The surface this antibody Fv covers is a mostly helical patch on a LysR family transcriptional regulator, where several glutamates lie around a proline flanked by threonines.

The target sequence: MRQGGDPYADPEPSSVPRSEAHLSIRIDLTTGRFGPGKAALLRAIGETGSISAAARTLGMSYARAWHLTEDMNAVFRERLVDTFAGGNRRGGASLTPTGEQVLEIYESIRAEAEQAVAKELAAIDSMRG

The starting Fv: VH: QVQLQQPGAELVKPGASVKLSCKASGYTFTEYWMHWVKQRPGRGLEWIGRINPRDDATAYNEKFKSKATLQVDKPSSTAYMQLSSLTSEDSAVYYCARGGKYSPYKIEYWGQGTTLTVSS VL: QAVVTQESALTTSPGETVTLTCRSSTGAVAGSQLANWVQEKPDHLFTGLIGGTTKRFPGVPARFSGSLIGDKAALTITGGQTEDEAIYFCALATETSTVFGGGTKLTVL

Modelled complex:
């Protein structure tokens, strides 16, 4: 009876980047989900070279970033993110070839979908309060 | 605009070493991997390796691991490739080529190349 | 090390569509291998066209597109122009290496 929160909501995008309507797209596969939160994290890991730096960029906890990284690495046949052990060099991460490809495909899907429904998106945006 | 400046030519003797330079400008040097590529007439292109100026991470074509060493100098935004124990087989045009932003898998902008001649 | 195979030569005409292909000796070009397409014009002028198999670099004309066709990477030039006469190299990138193909000489008549 003590656990009152609702932990089952899908992760929200880390930010809303503009004042007009946009699509939030989650791809549901038999092995898991890939949506805007995972895509943003994958992009940030590629740009920063570390999961911790990516988390800071997105305003996301380190624990959540690690969870999402392991989650997305389990969804696909090949890993999307490789990590480096500690030691003499700073701990780091990089996108695999598959990671770059999945990210680019996801971004293309989102861009093409928004283009295809631009009029409908603008119409519904004009109905807000 | 992106520029990768390479010396036009280098003439060296067999058995010596040479350090080829690639001076980058027009972009943030540490955000892009730098690749090195060898071209001989009739032999096409051979990838030598790549280096990440951010952390000096490298990958090499196994064929070149004992021949080439990649380095960068961040303050001068310059990438270097040292070639050792030169022979006539090392005579070629050598290019530096910048990758895509944060991507080790893309090859986008190319230098004009340095013609290396190894001759007695 | 993988061998990357391209057509040695192709001929097209202005306005026509031509497709160049790129095959890996290790099997289908897949998510573990990303294709780059590079154009070489006279005097060793190299220009990157496509990376990540499908992504056109900024400033590259829209008539160039990258794709997978069967087990090969492909570069399609839709509505080719006379200035597209060049040698086109495919390079397949993995986590540890990049391997160039032999290049395709495209002639535009």
């Amino acid at each position: 009876m003590r656990q009152g929160g609702d932990p089952y909501a899908d992760p929200e995008p880390s930010s809303v980047p503009r004042s007009e309507a946009h699509l939030s797209i989650r791809i549901d596969l038999t092995t898991g989900r890939f949506g805007p939160g995972k895509a943003a994290l994958l992009r940030a890991i590629g740009e920063t070279g570390s999961i911790s730096a990516a988390a800071r960029t997105l305003g996301m906890s380190y624990a959540r970033a690690w969870h999402l990284t392991e989650d997305m690495n389990a969804v696909f046949r090949e890993r999307l993110v490789d990590t480096f052990a500690g030691g003499n060099r700073r701990g780091g991460a990089s996108l695999t070839p598959t990671g770059e490809q999945v990210l680019e495909i996801y971004e293309s899907i989102r861009a093409e979908a928004e283009q295809a429904v631009a009029k409908e998106l603008a119409a519904i945006d004009s109905m807000r309060g | 605009q992106v520029q990768l400046q390479q010396p036009g030519a280098e003439l060296v003797k067999p058995g010596a070493s040479v350090k080829l330079s690639c001076k980058a400008s027009g972009y943030t040097f540490t955000e892009y991997w730098m690749h090195w590529v060898k071209q001989r007439p009739g032999r096409g292109l051979e990838w030598i390796g790549r280096i990440n100026p951010r952390d000096d991470a490298t990958a090499y074509n196994e064929k070149f691991k004992s021949k080439a060493t990649l380095q960068v100098d961040k303050p001068s935004s310059t990438a270097y490739m040292q070639l050792s124990s030169l022979t006539s087989e090392d005579s070629a045009v050598y290019y530096c080529a910048r990758g895509g932003k944060y991507s080790p898998y893309k090859i986008e902008y190319w230098g004009q190349g340095t013609t290396l001649t190894v001759s007695s | 090390q993988a061998v990357v195979t391209q057509e040695s030569a192709l001929t097209t005409s202005p306005g026509e569509t031509v497709t160049l292909t790129c095959r890996s000796s290790t099997g289908a070009v897949a998510g573990s291998q990303l294709a780059n397409w590079v154009q070489e014009k006279p005097d060793h002028l190299f220009t990157g066209l496509i990376g990540g198999t499908t992504k056109r670099f900024p400033g590259v004309p829209a008539r160039f597109s990258g794709s997978l066709i069967g087990d090969k990477a492909a570069l399609t030039i839709t509505g080719g122009q006379t200035e597209d006469e060049a040698i086109y190299f495919c390079a397949l990138a993995t986590e540890t290496s990049t391997v160039f193909g032999g290049g395709t000489k495209l002639t535009v008549l």

Every structure here is predicted, and every verdict on binding is drawn from those predictions, with nothing measured. Binder residues carry H: or L: for the heavy or light chain, target residues have no prefix, and numbering runs sequentially along each chain.

## Round 1: Both third loops

What do H:P104->R, H:Y105->S and L:E95->I do together? The variant scores far below the start, our first working design. H:Y105 had hydrogen-bonded to the L95 backbone and rested against T96, P97 and E100. L:E95 sat near the like-charged D82, and H:P104 had no steady contact. No reliable pose emerges, perhaps because serine cannot replace the ring.

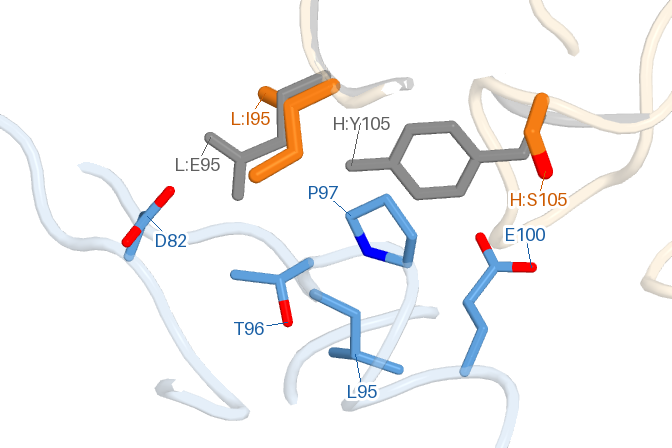
L:E95->I and H:Y105->S on the earlier pose near D82 and P97, with old side chains gray, new ones orange and target residues blue. In every panel, a dashed line is a polar contact in that particular model; a bond that most other predictions lack is treated as absent in the text.

## Round 2: Around the proline

How about H:Y105->D with L:L34->F? Predicted binding is greatly reduced. Both original residues lay against P97, with L:L34 also meeting Q101, and the variant cannot be placed with confidence. Aspartate may repel E100, or phenylalanine may crowd the site.

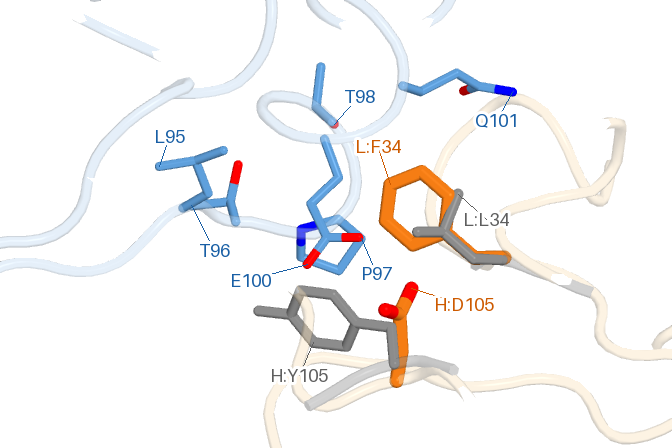
H:Y105->D and L:L34->F on the earlier pose, beside P97, E100 and Q101.

## Round 3: Glycine in, glycine out

What follows from H:Y105->G, L:G52->M and L:K55->R? This design ranks far lower. Both light-chain positions only grazed E104, whereas glycine removes the whole side chain covering T96 and P97. That loss may explain why no convincing complex forms.

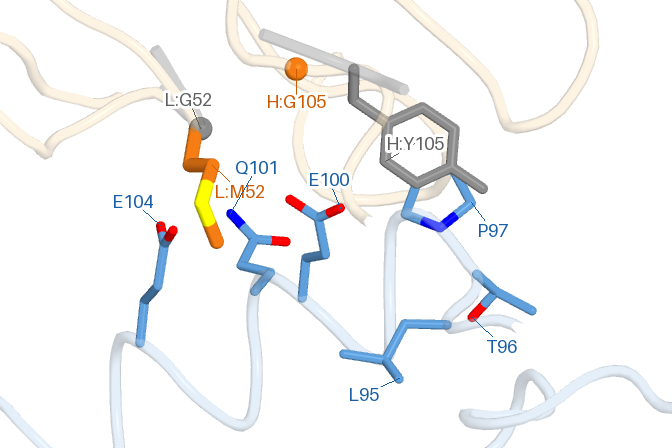
H:Y105->G and L:G52->M on the earlier pose, near P97 and E104.

## Round 4: CDR-H1

Do H:E31->D and H:W33->L matter? They give a much weaker expected binder. Neither original residue touched the target steadily, so contacts do not explain why the pose becomes uncertain.

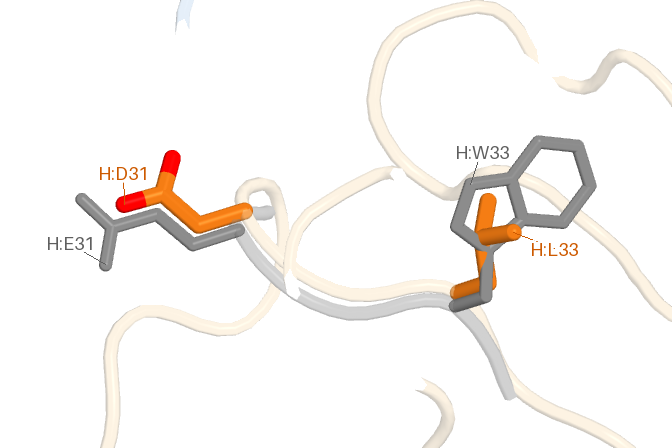
H:W33->L and H:E31->D on the earlier pose, with no target residue close enough to draw.

## Round 5: Three loops

Where do H:Y102->L, L:G31->Y and L:K55->E land? They score far below the working design. H:Y102 had leaned on G46 and E47, and the L:G31 backbone had hydrogen-bonded to T98. No dependable pose remains; tyrosine might disturb that backbone, while the new glutamate might repel E104.

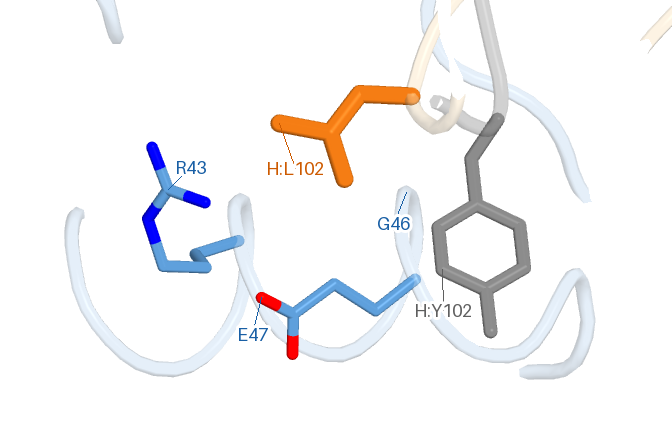
H:Y102->L beside R43, G46 and E47.

## Round 6: Ring to charge

What does H:Y105->R do alone? It sharply reduces predicted binding. Arginine could in principle pair with E100, yet the binder finds no trustworthy pose. Charge apparently cannot replace the tyrosine's fit against T96 and P97 and its bond to L95.

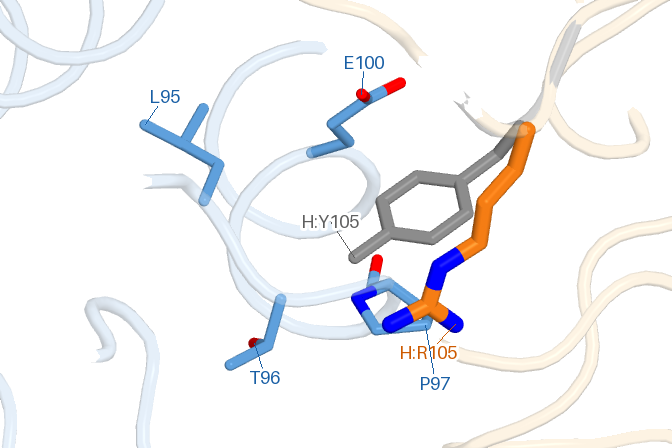
H:Y105->R on the earlier pose, with L95, T96, P97 and E100.

## Round 7: Small side chains

How do H:S103->Y, L:A93->G and L:T94->V fare? The trio ranks much lower. H:S103 had hydrogen-bonded to E100, L:T94 had brushed P97, and L:A93 had no steady partner. Tyrosine may be too large for the serine's place, though the new complex is too uncertain to tell.

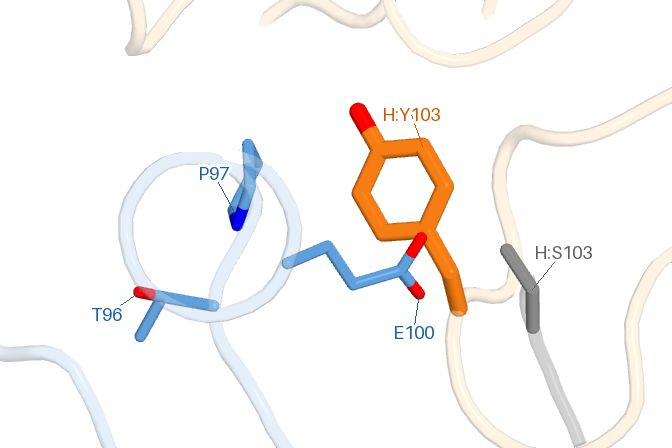
H:S103->Y on the earlier pose, near T96, P97 and E100.

## Round 8: Two tyrosines and a glycine

What about H:Y102->F, H:Y105->E and L:G31->T? Predicted binding falls steeply. These positions had engaged G46 and E47, the surface around P97, and T98, respectively, and no credible pose survives. A glutamate facing E100 is one suspect.

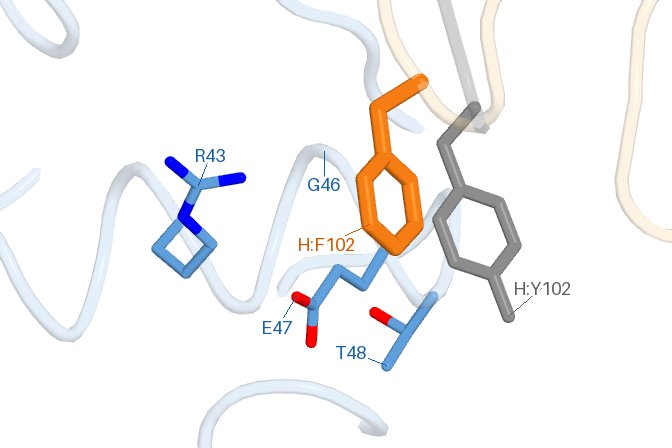
H:Y102->F on the earlier pose, near G46, E47 and T48.

## Round 9: Trimming polar groups

What comes of H:R54->S with H:Y105->F? The pair scores below the working design, though less drastically than earlier variants. In a shifted pose, phenylalanine still covers T96, P97 and E100 but has no hydroxyl to bond with L95. H:S54 also loses the arginine's faint contact with E47, T48 and G49, so either change could contribute.

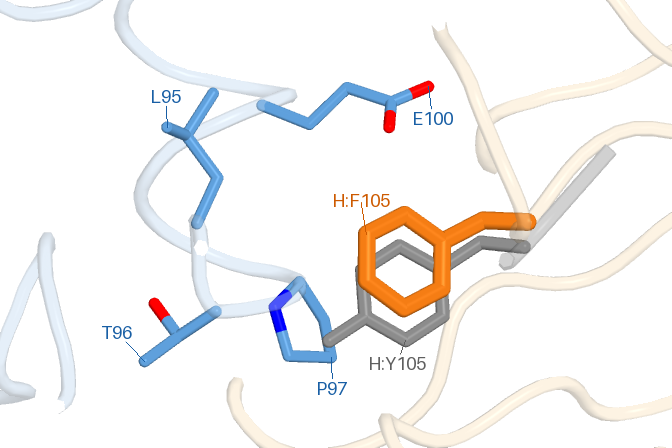
H:Y105->F against L95, T96, P97 and E100.

## Round 10: A ring in CDR-L3

What is the effect of L:A93->Y? A far weaker binder is expected. The alanine had no steady target contact and the variant has no settled pose, so contacts offer no explanation, although a large ring could distort the loop.

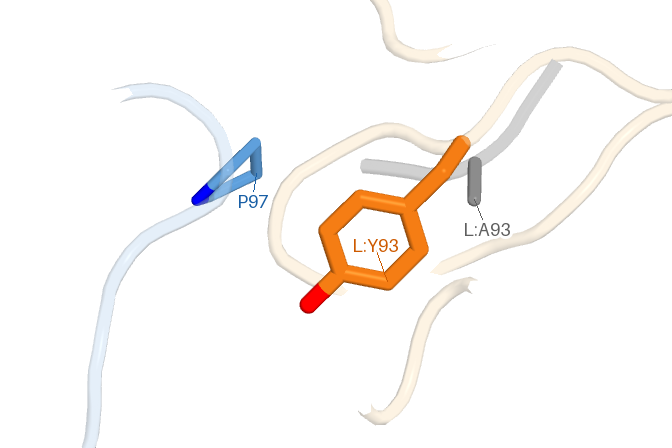
L:A93->Y on the earlier pose, near P97.

## Round 11: Ring to amide

How does H:Y102->N compare? It ranks higher and becomes the working design. The pose shifts, and asparagine rests against E47 alone, where tyrosine also met G46. A shorter side chain may let the binder settle more comfortably.

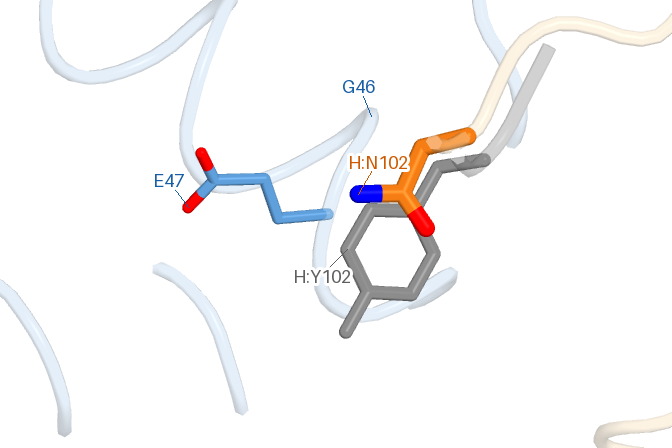
H:Y102->N beside G46 and E47.

## Round 12: Neighbors in CDR-H3

What happens with H:N102->F and H:S103->N? The result scores far below the new working design. H:N102 had met E47 and H:S103 had bonded to E100, but the variant's placement is unreliable. As in round 7, a larger residue replaces the serine and may not fit.

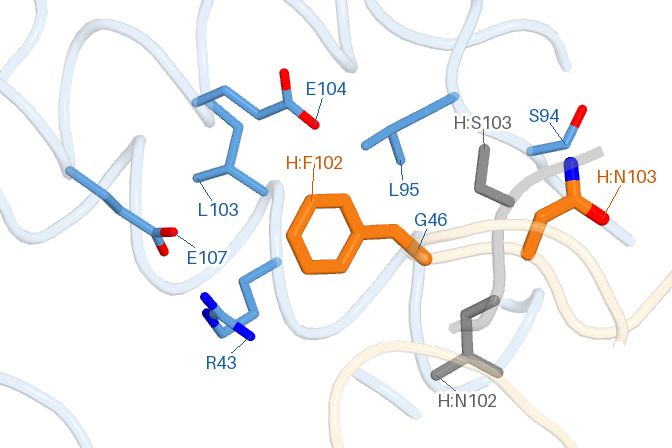
H:N102->F and H:S103->N, with R43, G46, L95 and E104 among the target residues shown.

## Round 13: CDR-H2 and CDR-L1

Where do H:N52->H, L:Q33->G and L:L34->R lead? Predicted binding is strongly reduced. H:N52 had no steady contact and L:Q33 only skimmed P97, but L:L34 sat against P97 and Q101. A long, charged arginine may suit that spot poorly, though there is no firm pose to inspect.

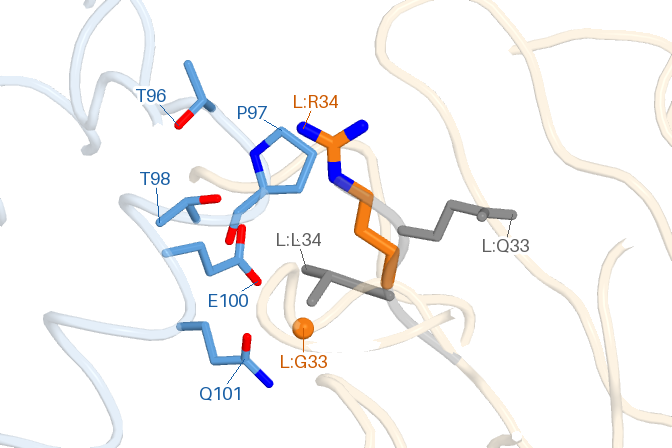
L:L34->R and L:Q33->G on the earlier pose, near P97 and Q101.

## Round 14: An amide and an acid

And H:N102->F paired with L:E95->S? Predicted binding is improved, and both changes carry forward. H:F102 keeps the E47 contact, and H:R54 now settles against T48. L:E95 had pressed on T96 and P97 close to D82; serine only brushes these residues, plausibly easing charge repulsion. Neither change is isolated, but phenylalanine's acceptance here points toward H:S103->N as the trouble in round 12.

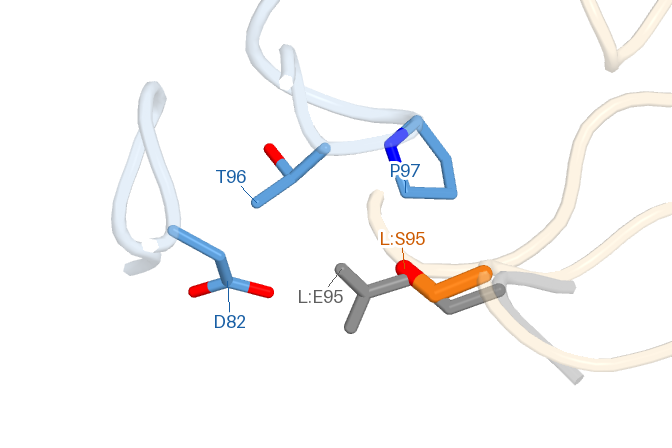
L:E95->S near D82, T96 and P97.

## Round 15: Two arginines and an alanine

What do H:S103->R, L:G31->R and L:G52->A bring? The design ranks far lower. H:R103 forms a salt bridge with E100 and bonds to the G46 backbone, but the pose moves and H:Y105 loses its bond to L95. L:R31 gives up the glycine's backbone bonds to T98 and merely grazes Q101, while L:A52 brushes E100 instead of Q101. H:R54 trades its hold on E47 and T48 for a bond to G49. The new contacts seem not to repay the losses.

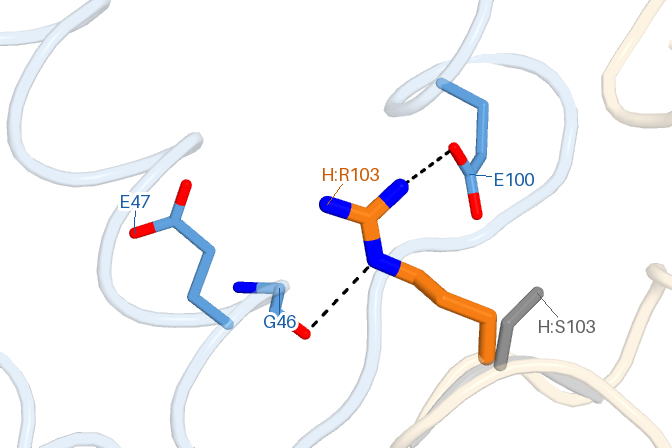
H:S103->R near G46, E47 and E100, with the old binder laid onto the new pose.

## Round 16: CDR-H3 and CDR-L1

How do H:K101->R, L:G31->S and L:S32->Q turn out? The variant is expected to be a stronger binder, and all three are kept. L:S32 had offered a backbone hydrogen bond to E78. The longer glutamine lies against E78 and bonds to T96, T98 and the backbones of R79 and T98. L:S31 exchanges the glycine's T98 bonds for one to E78, and L:L34 gains contact with E100. H:R101 just reaches E47, where lysine had no steady contact, so the light-chain network is the likelier cause.

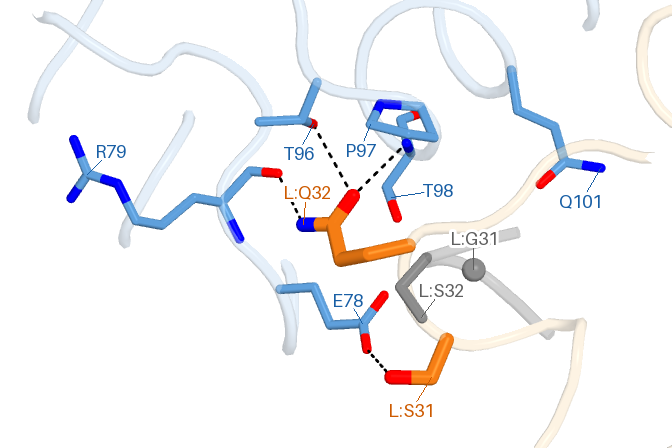
L:S32->Q and L:G31->S near E78, R79, T96 and T98.

## What this target wants

The best design combines H:K101->R, H:Y102->F, L:G31->S, L:S32->Q and L:E95->S. It ranks far higher than the start, with moderate confidence in its predicted interface.

Its sequence: VH: QVQLQQPGAELVKPGASVKLSCKASGYTFTEYWMHWVKQRPGRGLEWIGRINPRDDATAYNEKFKSKATLQVDKPSSTAYMQLSSLTSEDSAVYYCARGGRFSPYKIEYWGQGTTLTVSS VL: QAVVTQESALTTSPGETVTLTCRSSTGAVASQQLANWVQEKPDHLFTGLIGGTTKRFPGVPARFSGSLIGDKAALTITGGQTEDEAIYFCALATSTSTVFGGGTKLTVL

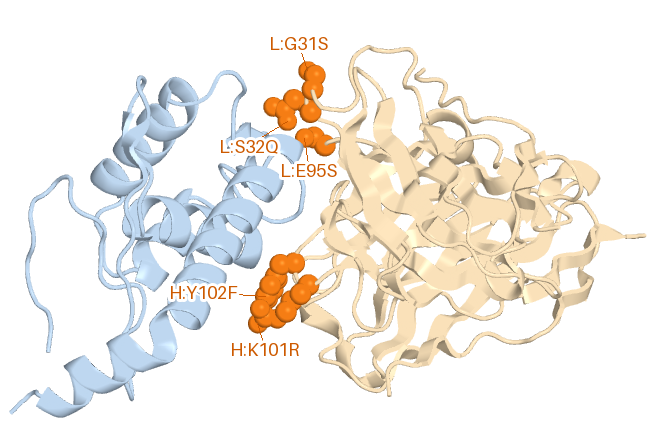
The final complex, with the target pale blue, the binder pale orange and side chains that differ from the start as orange spheres.

The predictions favor tyrosine at H:105, its ring over T96, P97 and E100 and its hydroxyl bonded to the L95 backbone. Around it, the best design keeps a small hydrogen-bonding serine at H:103 for E100, a positive H:K106 between E100 and E104, and a hydrophobic L:L34 against P97 and Q101.

Toward the edges, they favor neutral polar side chains at L:31 and L:32 to engage E78 and the threonines, and a small uncharged residue at L:95 near D82. H:102 accepts asparagine or phenylalanine against E47. H:R54 bonds to the backbones of E47 and T48, while H:D55 pairs with R89.

The predictions argue against replacing H:Y105 or putting a large ring at L:93. They also caution against enlarging H:S103, replacing L:L34 or adding a bulky residue at L:31, though those changes came only in combinations. Acidic as this patch is, an extra positive charge appears to be a poor trade for an existing close fit.